How can a small protein grip a surface where oily side chains lie among charged groups and exposed backbone? Burying the oily parts is favorable, but polar groups stripped of water need new partners. That is the problem this site on a bacterial CYTH domain-containing protein poses for a 66-residue minibinder.

Target sequence: MPTENERKYVLTDPEAVLALWPRDDWDDVRQGYLPGGPRIRRRARDGRTTHSFTYKIDAAGRLVEIETILEPRDFDDLWPLTTKRIHKLRRATTDRHGLAWDIDLFLDEDGRFYFAMAECEMPEAMEAPPEVLPELQPLIRYIVPRERQTEFLNSRLGDQNYTAKLSF

Starting binder: QPVEAFLLEFTYEELEEGFRRFTEWLRRRYPPDTIFPAGMTLAELIAMLETEFDEQMAAIRAVKAQ

This is the structural model for those sequences.
């Protein structure tokens, strides 16, 4: 797989970001990891929910990829087994240039926001930074340099203790 | 690997029961003769997950023994 070409932007005020678009634009995402590394995820939006199971592993040159829909009951049965749990609100959109943007607002166990970030996925050959969504421009706190992007992975940011120690 | 704090709130029996329910769910979801991409059988998948779970339990026991 080619290396993804992304730019990441730390945002200053999660409540202000949330208010930029209707609540129905935002997925409520809860995910966690089972023993062995499979991920289960619940997405809720506009009164509808879906549940999924994803497992990707390269075991000695054998790639195992499982992606399937879970029944709600199976999600509930598996959820107590999870680690590295993440709770976030996510808005996914495409800008006027056709670039994909994900905006994530991370929530702690009390339902309080502790971090906000936007990501733009760009074509592999694109070297210039993307044009930031106009609505986000005044809310950018930090433009993540390319050499620091692995510090700002969603899987890491979902750990509130890690994120609280992150400096920028 | 660090042990997630919420796992320390469960007994060993609760964690083992949860893993057993996970593997039971896998067996209900997939027929026993299932072959996954790259030729992995359901039995091979479960054996690999059992190994990962044993490592996780060892880590939890080590933390609780401190």
């Amino acid at each position: 797989m080619p290396t993804e070409n992304e730019r990441k932007y730390v945002l200053t005020d999660p409540e202000a970001v949330l208010a930029l678009w209707p609540r129905d634009d935002w997925d409520d995402v809860r995910q966690g990891y089972l023993p062995g590394g499979p991920r289960i995820r619940r997405r809720a939006r506009d009164g509808r929910t879906t549940h999924s199971f994803t497992y990707k592993i390269d075991a000695a040159g054998r790639l195992v990829e499982i992606e399937t829909i879970l029944e709600p009951r199976d999600f509930d049965d598996l959820w107590p087994l999870t680690t590295k749990r993440i709770h976030k609100l996510r808005r996914a959109t495409t800008d006027r240039h056709g670039l994909a943007w994900d905006i994530d607002l991370f929530l702690d166990e009390d339902g309080r926001f502790y971090f906000a970030m936007a990501e733009c996925e760009m074509p592999e050959a694109m070297e210039a930074p993307p044009e930031v969504l106009p609505e986000l421009q005044p809310l950018i706190r930090y433009i993540v340099p390319r050499e620091r992007q692995t510090e700002f992975l969603n899987s890491r940011l979902g750990d509130q203790n890690y994120t609280a120690k992150l400096s920028f | 690997q660090p042990v997630e704090a919420f796992l320390l709130e469960f007994t060993y029996e609760e964690l083992e029961e949860g893993f057993r329910r996970f593997t039971e769910w896998l067996r209900r979801r997939y027929p026993p003769d299932t072959i996954f991409p790259a030729g992995m059988t359901l039995a091979e998948l479960i054996a690999m997950l059992e190994t990962e779970f044993d490592e996780q339990m060892a880590a939890i026991r080590a933390v609780k023994a401190q």

All structures and binding changes here come from computed predictions for each mutant, not from measurements.

What does R29A+Y30K+M40R, spanning the binder's second helix, the following loop and the second strand, do to the starting design? It is expected to reduce affinity. Neither version is placed reliably on the target, so contacts cannot say why, and the mutant is dropped.

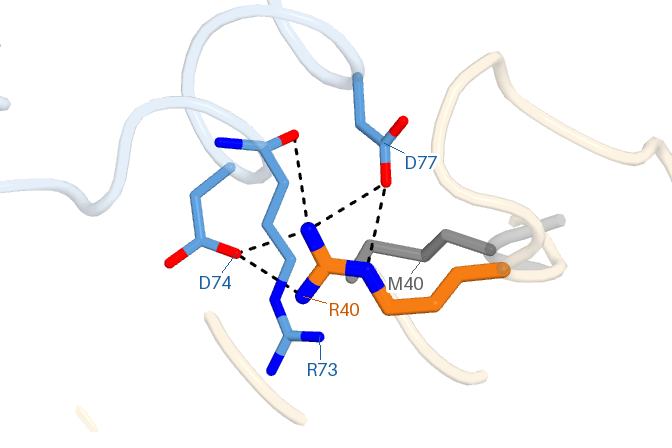
M40R near target Arg73, Asp74 and Asp77, with the old binder overlaid on the new pose; the old side chain is gray, the new one orange and the target's residues blue. Only one of the repeated predictions is pictured each time, with dashes for its possible hydrogen bonds; some don't hold up in repeat predictions, and the text doesn't count them.

How does R21V+L45H, in the second and third helices, fare? It too is expected to reduce affinity, and the start is retained. Valine suits helices less than arginine, and histidine is more polar than leucine, but without a dependable pose these are only possible causes.

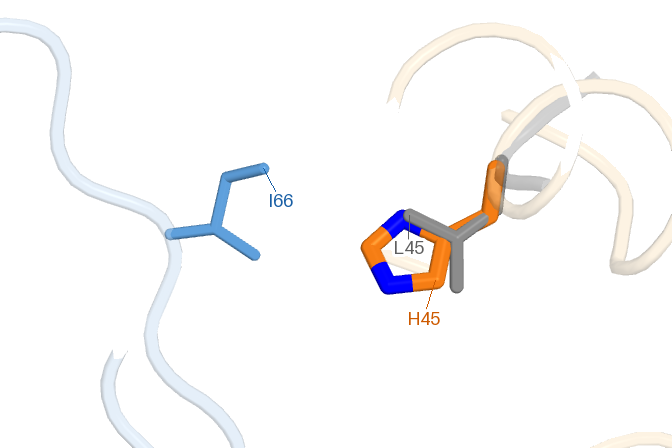
L45H near target Ile66, with the old binder overlaid on the new pose.

What follows from E4Y+F36R, which adds a ring to the opening loop and removes one from the first strand? Predicted affinity stays about the same, so neither mutation is kept. The binder's position remains too uncertain to interpret.

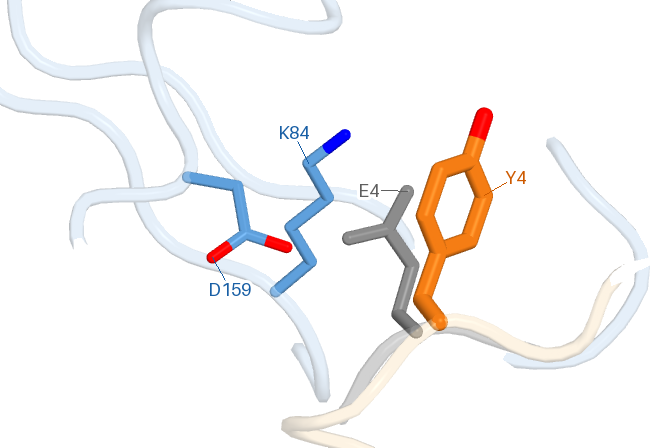
E4Y near target Lys84 and Asp159, with the old binder overlaid on the new pose.

What about A38I+E44K+E52P, altering the loop between the strands and the third helix? This mutant is expected to reduce affinity and is discarded. Proline may disrupt the helix, although no trustworthy pose or single mutant supports that inference.

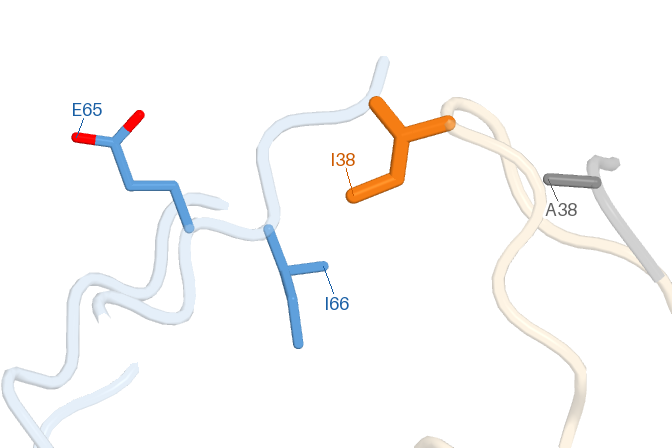
A38I near target Glu65 and Ile66, with the old binder overlaid on the new pose.

What happens with F6Q+Y30F, in the first helix and the loop after the second? The pair is expected to enhance affinity and becomes the best design so far. The binder now has a defined pose: its Gln6 rests against target Thr83 and hydrogen-bonds to the backbone of target Lys84, while its Phe30 grazes target Ile66 and Thr68. Either the new amide or the lost hydroxyl could be responsible.

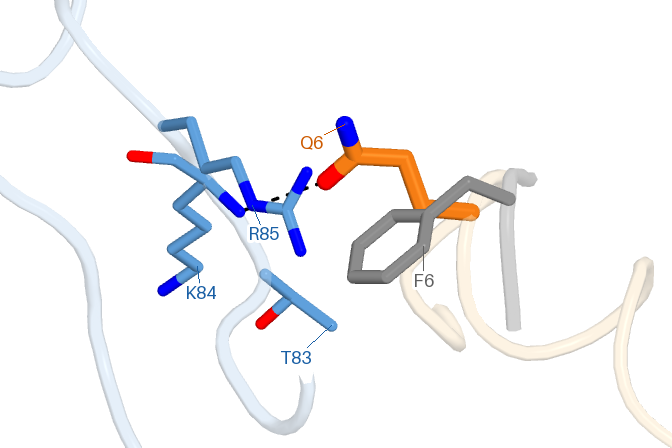
F6Q near target Thr83, Lys84 and Arg85, with the old binder overlaid on the new pose.

Does shortening an acid in the opening loop, E4D, matter? It is expected to reduce affinity, so binder Glu4 stays. Glutamate lies against target Lys84 and forms a salt bridge with it, whereas aspartate hydrogen-bonds to target Thr83, suggesting that reach matters as well as charge. Binder Phe19, Arg21 and Leu49 also lose contacts with target Pro35, Asp77 and Pro38, respectively.

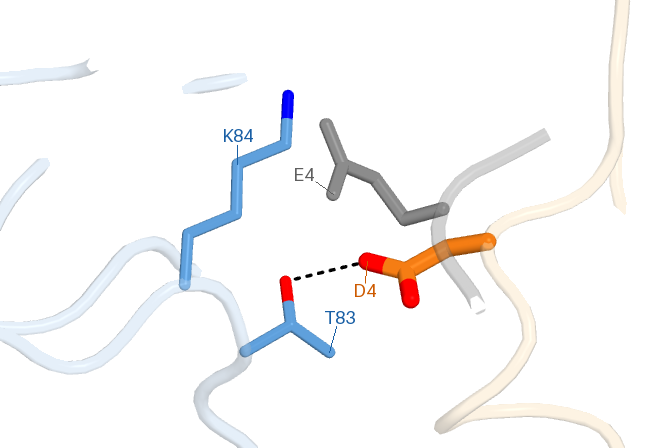
E4D beside target Thr83 and Lys84.

What does G18L do in the second helix? It is expected to enhance affinity greatly and is carried forward. Glycine hardly reaches target Leu81, whereas leucine nestles against it, probably burying nonpolar surface while steadying the helix. Binder Arg29 also meets target Asp74, and binder Gln56 hydrogen-bonds to the backbone of target Gly36, though some contacts disappear, including that of binder Trp25 with target Phe53.

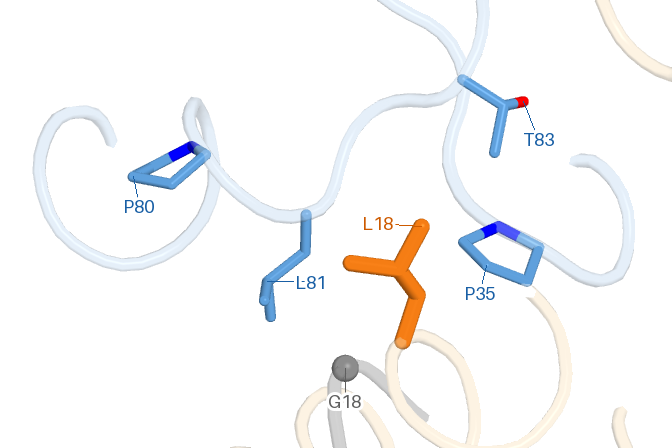
G18L among target Pro35, Pro80, Leu81 and Thr83.

How does the design respond to Q56M in the third helix? Expected affinity is essentially unchanged, and glutamine stays. Methionine gives up the hydrogen bond to target Gly36 and finds no lasting partner, while binder Met40 gains contact with target Ile66. The bond may be worth little more than one to water.

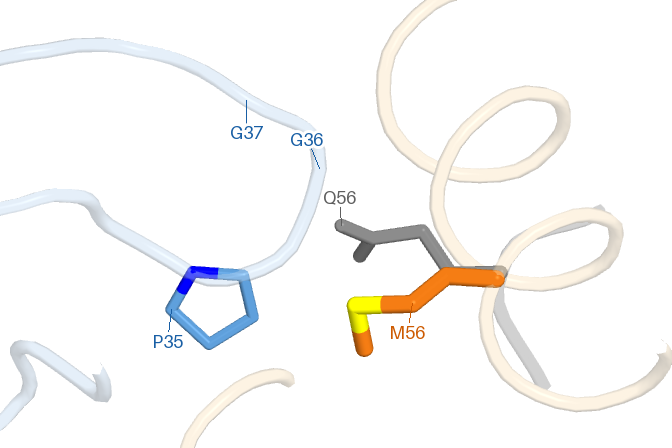
Q56M beside target Pro35, Gly36 and Gly37.

What comes of L15D+L18E+F53I, across the second and third helices? The combination is expected to reduce affinity sharply and is rejected. Beforehand, binder Leu15 brushes target Thr83, and binder Leu18 and Phe53 cover target Leu81 and Pro35, respectively. Afterward, no reliable pose remains. Placing acids against nonpolar surface is a plausible cause, but the mutations cannot be separated.

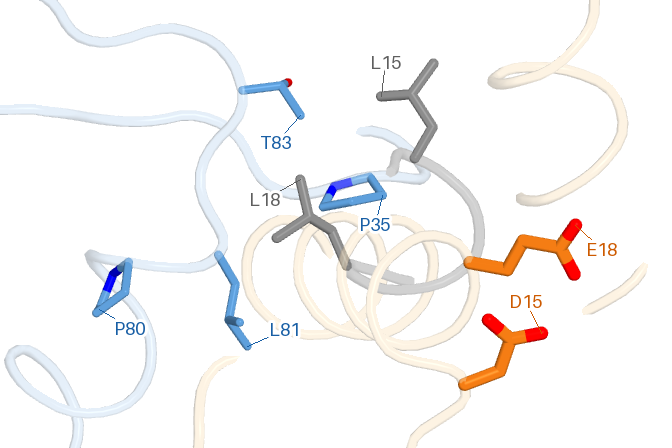
L18E and L15D near target Pro35, Pro80, Leu81 and Thr83, with the mutant overlaid on the earlier pose.

Where does Q6Y+Y12L+M40V, in the first two helices and the second strand, lead? Expected to enhance affinity, it becomes the best design so far. Binder Gln6, by now against target Lys84 and Asp159, gives way to a ring lying along target Thr83 and Lys84. Binder position 40 switches from target Val64 to Ile66, while position 12 has no persistent contact either way. Better packing by tyrosine or valine may outweigh the packing that binder Glu4 and Leu7 lose.

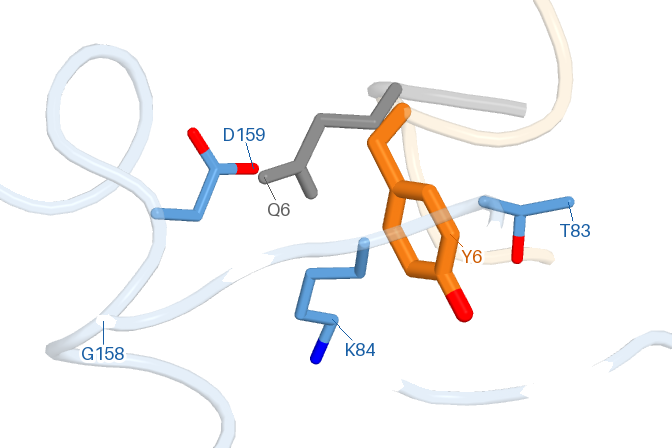
Q6Y near target Thr83, Lys84, Gly158 and Asp159.

What if one aromatic replaces another in the second helix, as in W25F? This is expected to reduce affinity substantially, so tryptophan remains. It lies against target Asp74, Asp77 and Leu78 and donates a hydrogen bond to that Asp77. Phenylalanine has no donor and, in a shifted pose, meets target Phe53, Leu70, Asp74 and Leu78. Binder Glu4 also loses its salt bridge, suggesting that the indole helps position the whole binder.

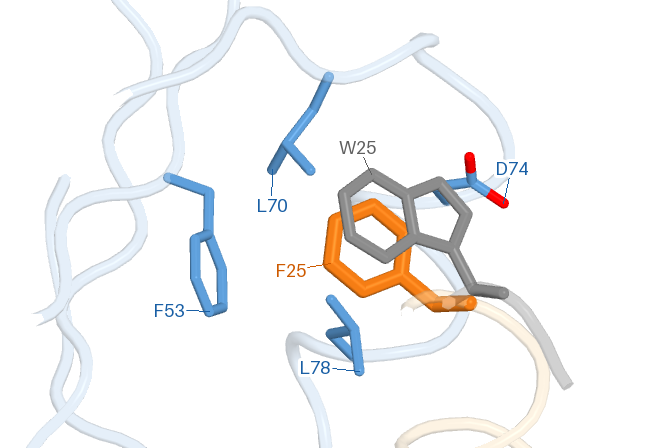
W25F among target Phe53, Leu70, Asp74 and Leu78, with the old binder overlaid on the new pose.

How does F19M+R29P, in the same helix, turn out? It is expected to reduce affinity severely and is set aside. Methionine preserves the contact with target Pro35. Proline touches target Leu70 and Asp74 but forfeits arginine's salt bridge to the latter, and binder Arg28 now approaches the like-charged target Arg73. Poorer electrostatics and helix distortion are plausible causes, though F19M may contribute.

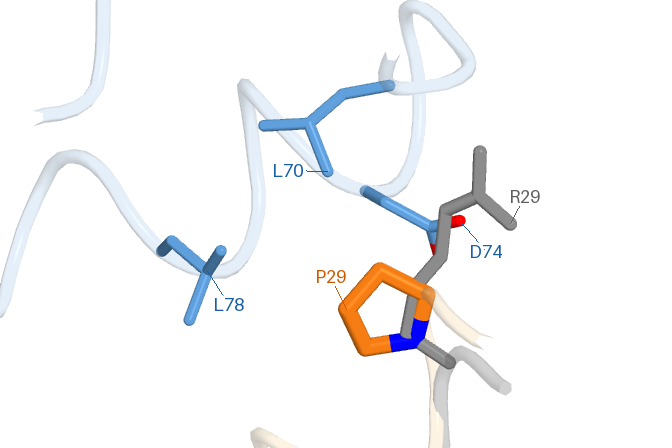
R29P near target Leu70, Asp74 and Leu78, with the old binder overlaid on the new pose.

What is the effect of R21Q+M48L, in the second and third helices? Modelled affinity holds about level, and the pair is not adopted. Glutamine leans on target Leu81 as arginine does, while leucine keeps target Val64 but lets go of target Ile57. Both binder positions appear to allow some latitude.

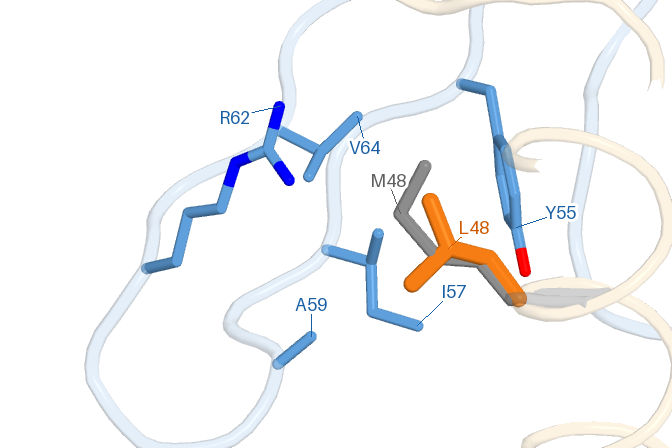
M48L near target Tyr55, Ile57 and Val64.

What does a positive charge in the second helix, from W25K, bring? It is expected to reduce affinity greatly and is not kept. Lysine runs alongside target Asp77, Leu78 and Leu81, but neither retains tryptophan's hydrogen bond nor forms a salt bridge. Together with W25F, this suggests a need for a broad, rigid ring and a well-placed donor in one side chain.

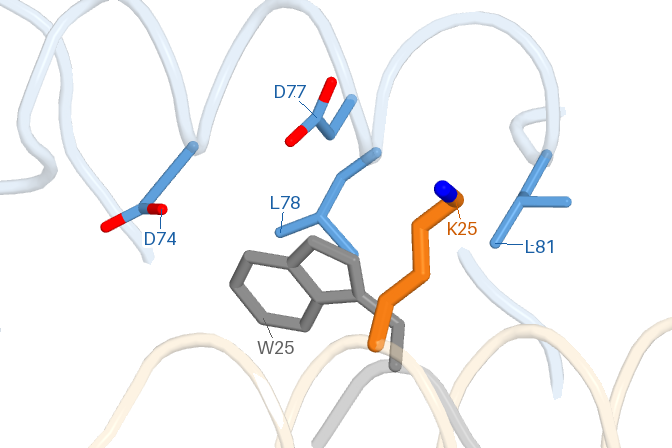
W25K among target Asp74, Asp77, Leu78 and Leu81.

Does E52Y, in the third helix, change the balance? Little difference in affinity is expected, so glutamate stays. Both side chains touch target Ile57, but tyrosine exchanges contact with target Gly36 for a hydrogen bond to the backbone of target Asp58. Gains and losses may cancel.

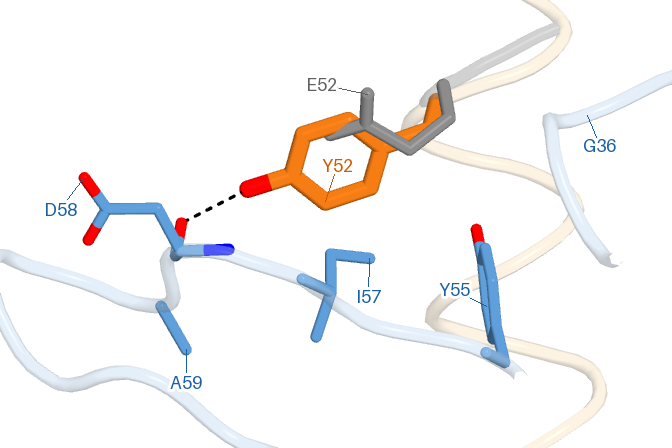
E52Y near target Gly36, Ile57 and Asp58.

What happens when F22L removes a ring from the second helix? Predicted affinity is about the same, and phenylalanine is retained. The ring spans target Leu34, Pro38, Phe53 and Leu78, of which leucine keeps only Leu34. The contacts do not explain this tolerance.

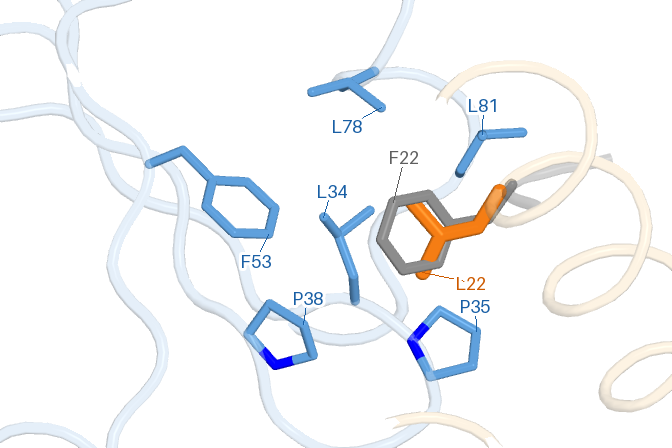
F22L among target Leu34, Pro38, Phe53 and Leu78.

And A5E+T23K+T41G, in the first two helices and the second strand? It is expected to leave affinity much as it is, and is not adopted. None of the replaced residues steadily touches the target, nor do binder Lys23 and Gly41. Binder Glu5 and Glu44 gain salt bridges to target Lys165 and Arg62, respectively, while binder Gln56 loses its hydrogen bond. Such peripheral ion pairs may barely repay the cost of shedding water.

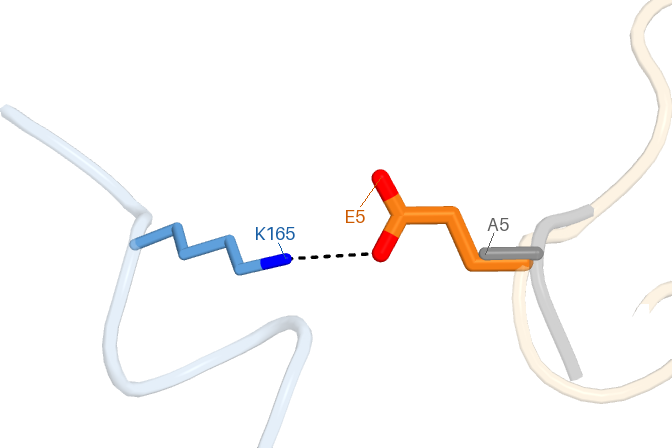
A5E beside target Lys165.

The best design overall carries F6Y+Y12L+G18L+Y30F+M40V, a combination expected to enhance affinity greatly over the start, with a confidently modelled interface.

Final binder: QPVEAYLLEFTLEELEELFRRFTEWLRRRFPPDTIFPAGVTLAELIAMLETEFDEQMAAIRAVKAQ

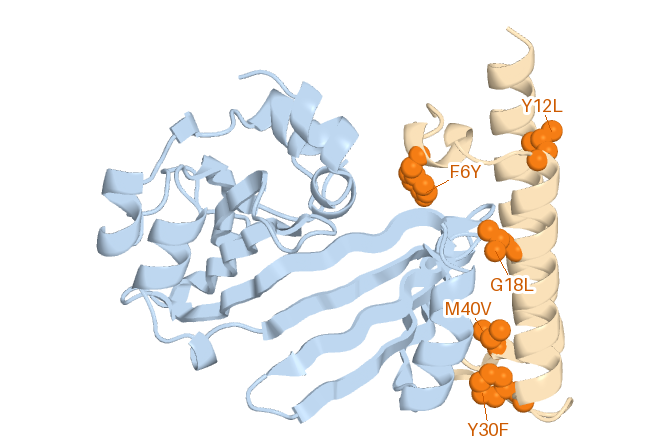
The final complex, with the target pale blue, the binder pale orange and side chains that differ from the start as orange spheres.

The predictions favor a binder anchored by its second helix: leucine at position 18 against target Leu81, and tryptophan at 25 covering target Leu78 while hydrogen-bonding to target Asp77. At the edges they favor long charged side chains, with binder Glu4 reaching target Lys84 and, less certainly, binder Arg29 pairing with target Asp74. Nonpolar and aromatic groups complete the modelled interface: binder Tyr6 on target Thr83 and Lys84, binder Phe19 and Phe53 on target Pro35, binder Phe36 and Val40 on target Ile66, and binder Leu45 and Leu49 on target Tyr55.

Binder positions 21, 22, 48, 52 and 56 tolerate the replacements tried, and extra peripheral salt bridges bring no evident gain. The predictions argue against shortening binder Glu4, leaving glycine at 18, or exchanging Trp25 for phenylalanine or lysine. On the evidence of combined mutations, they also disfavor proline in the contacting helices and acids on the binder's nonpolar face.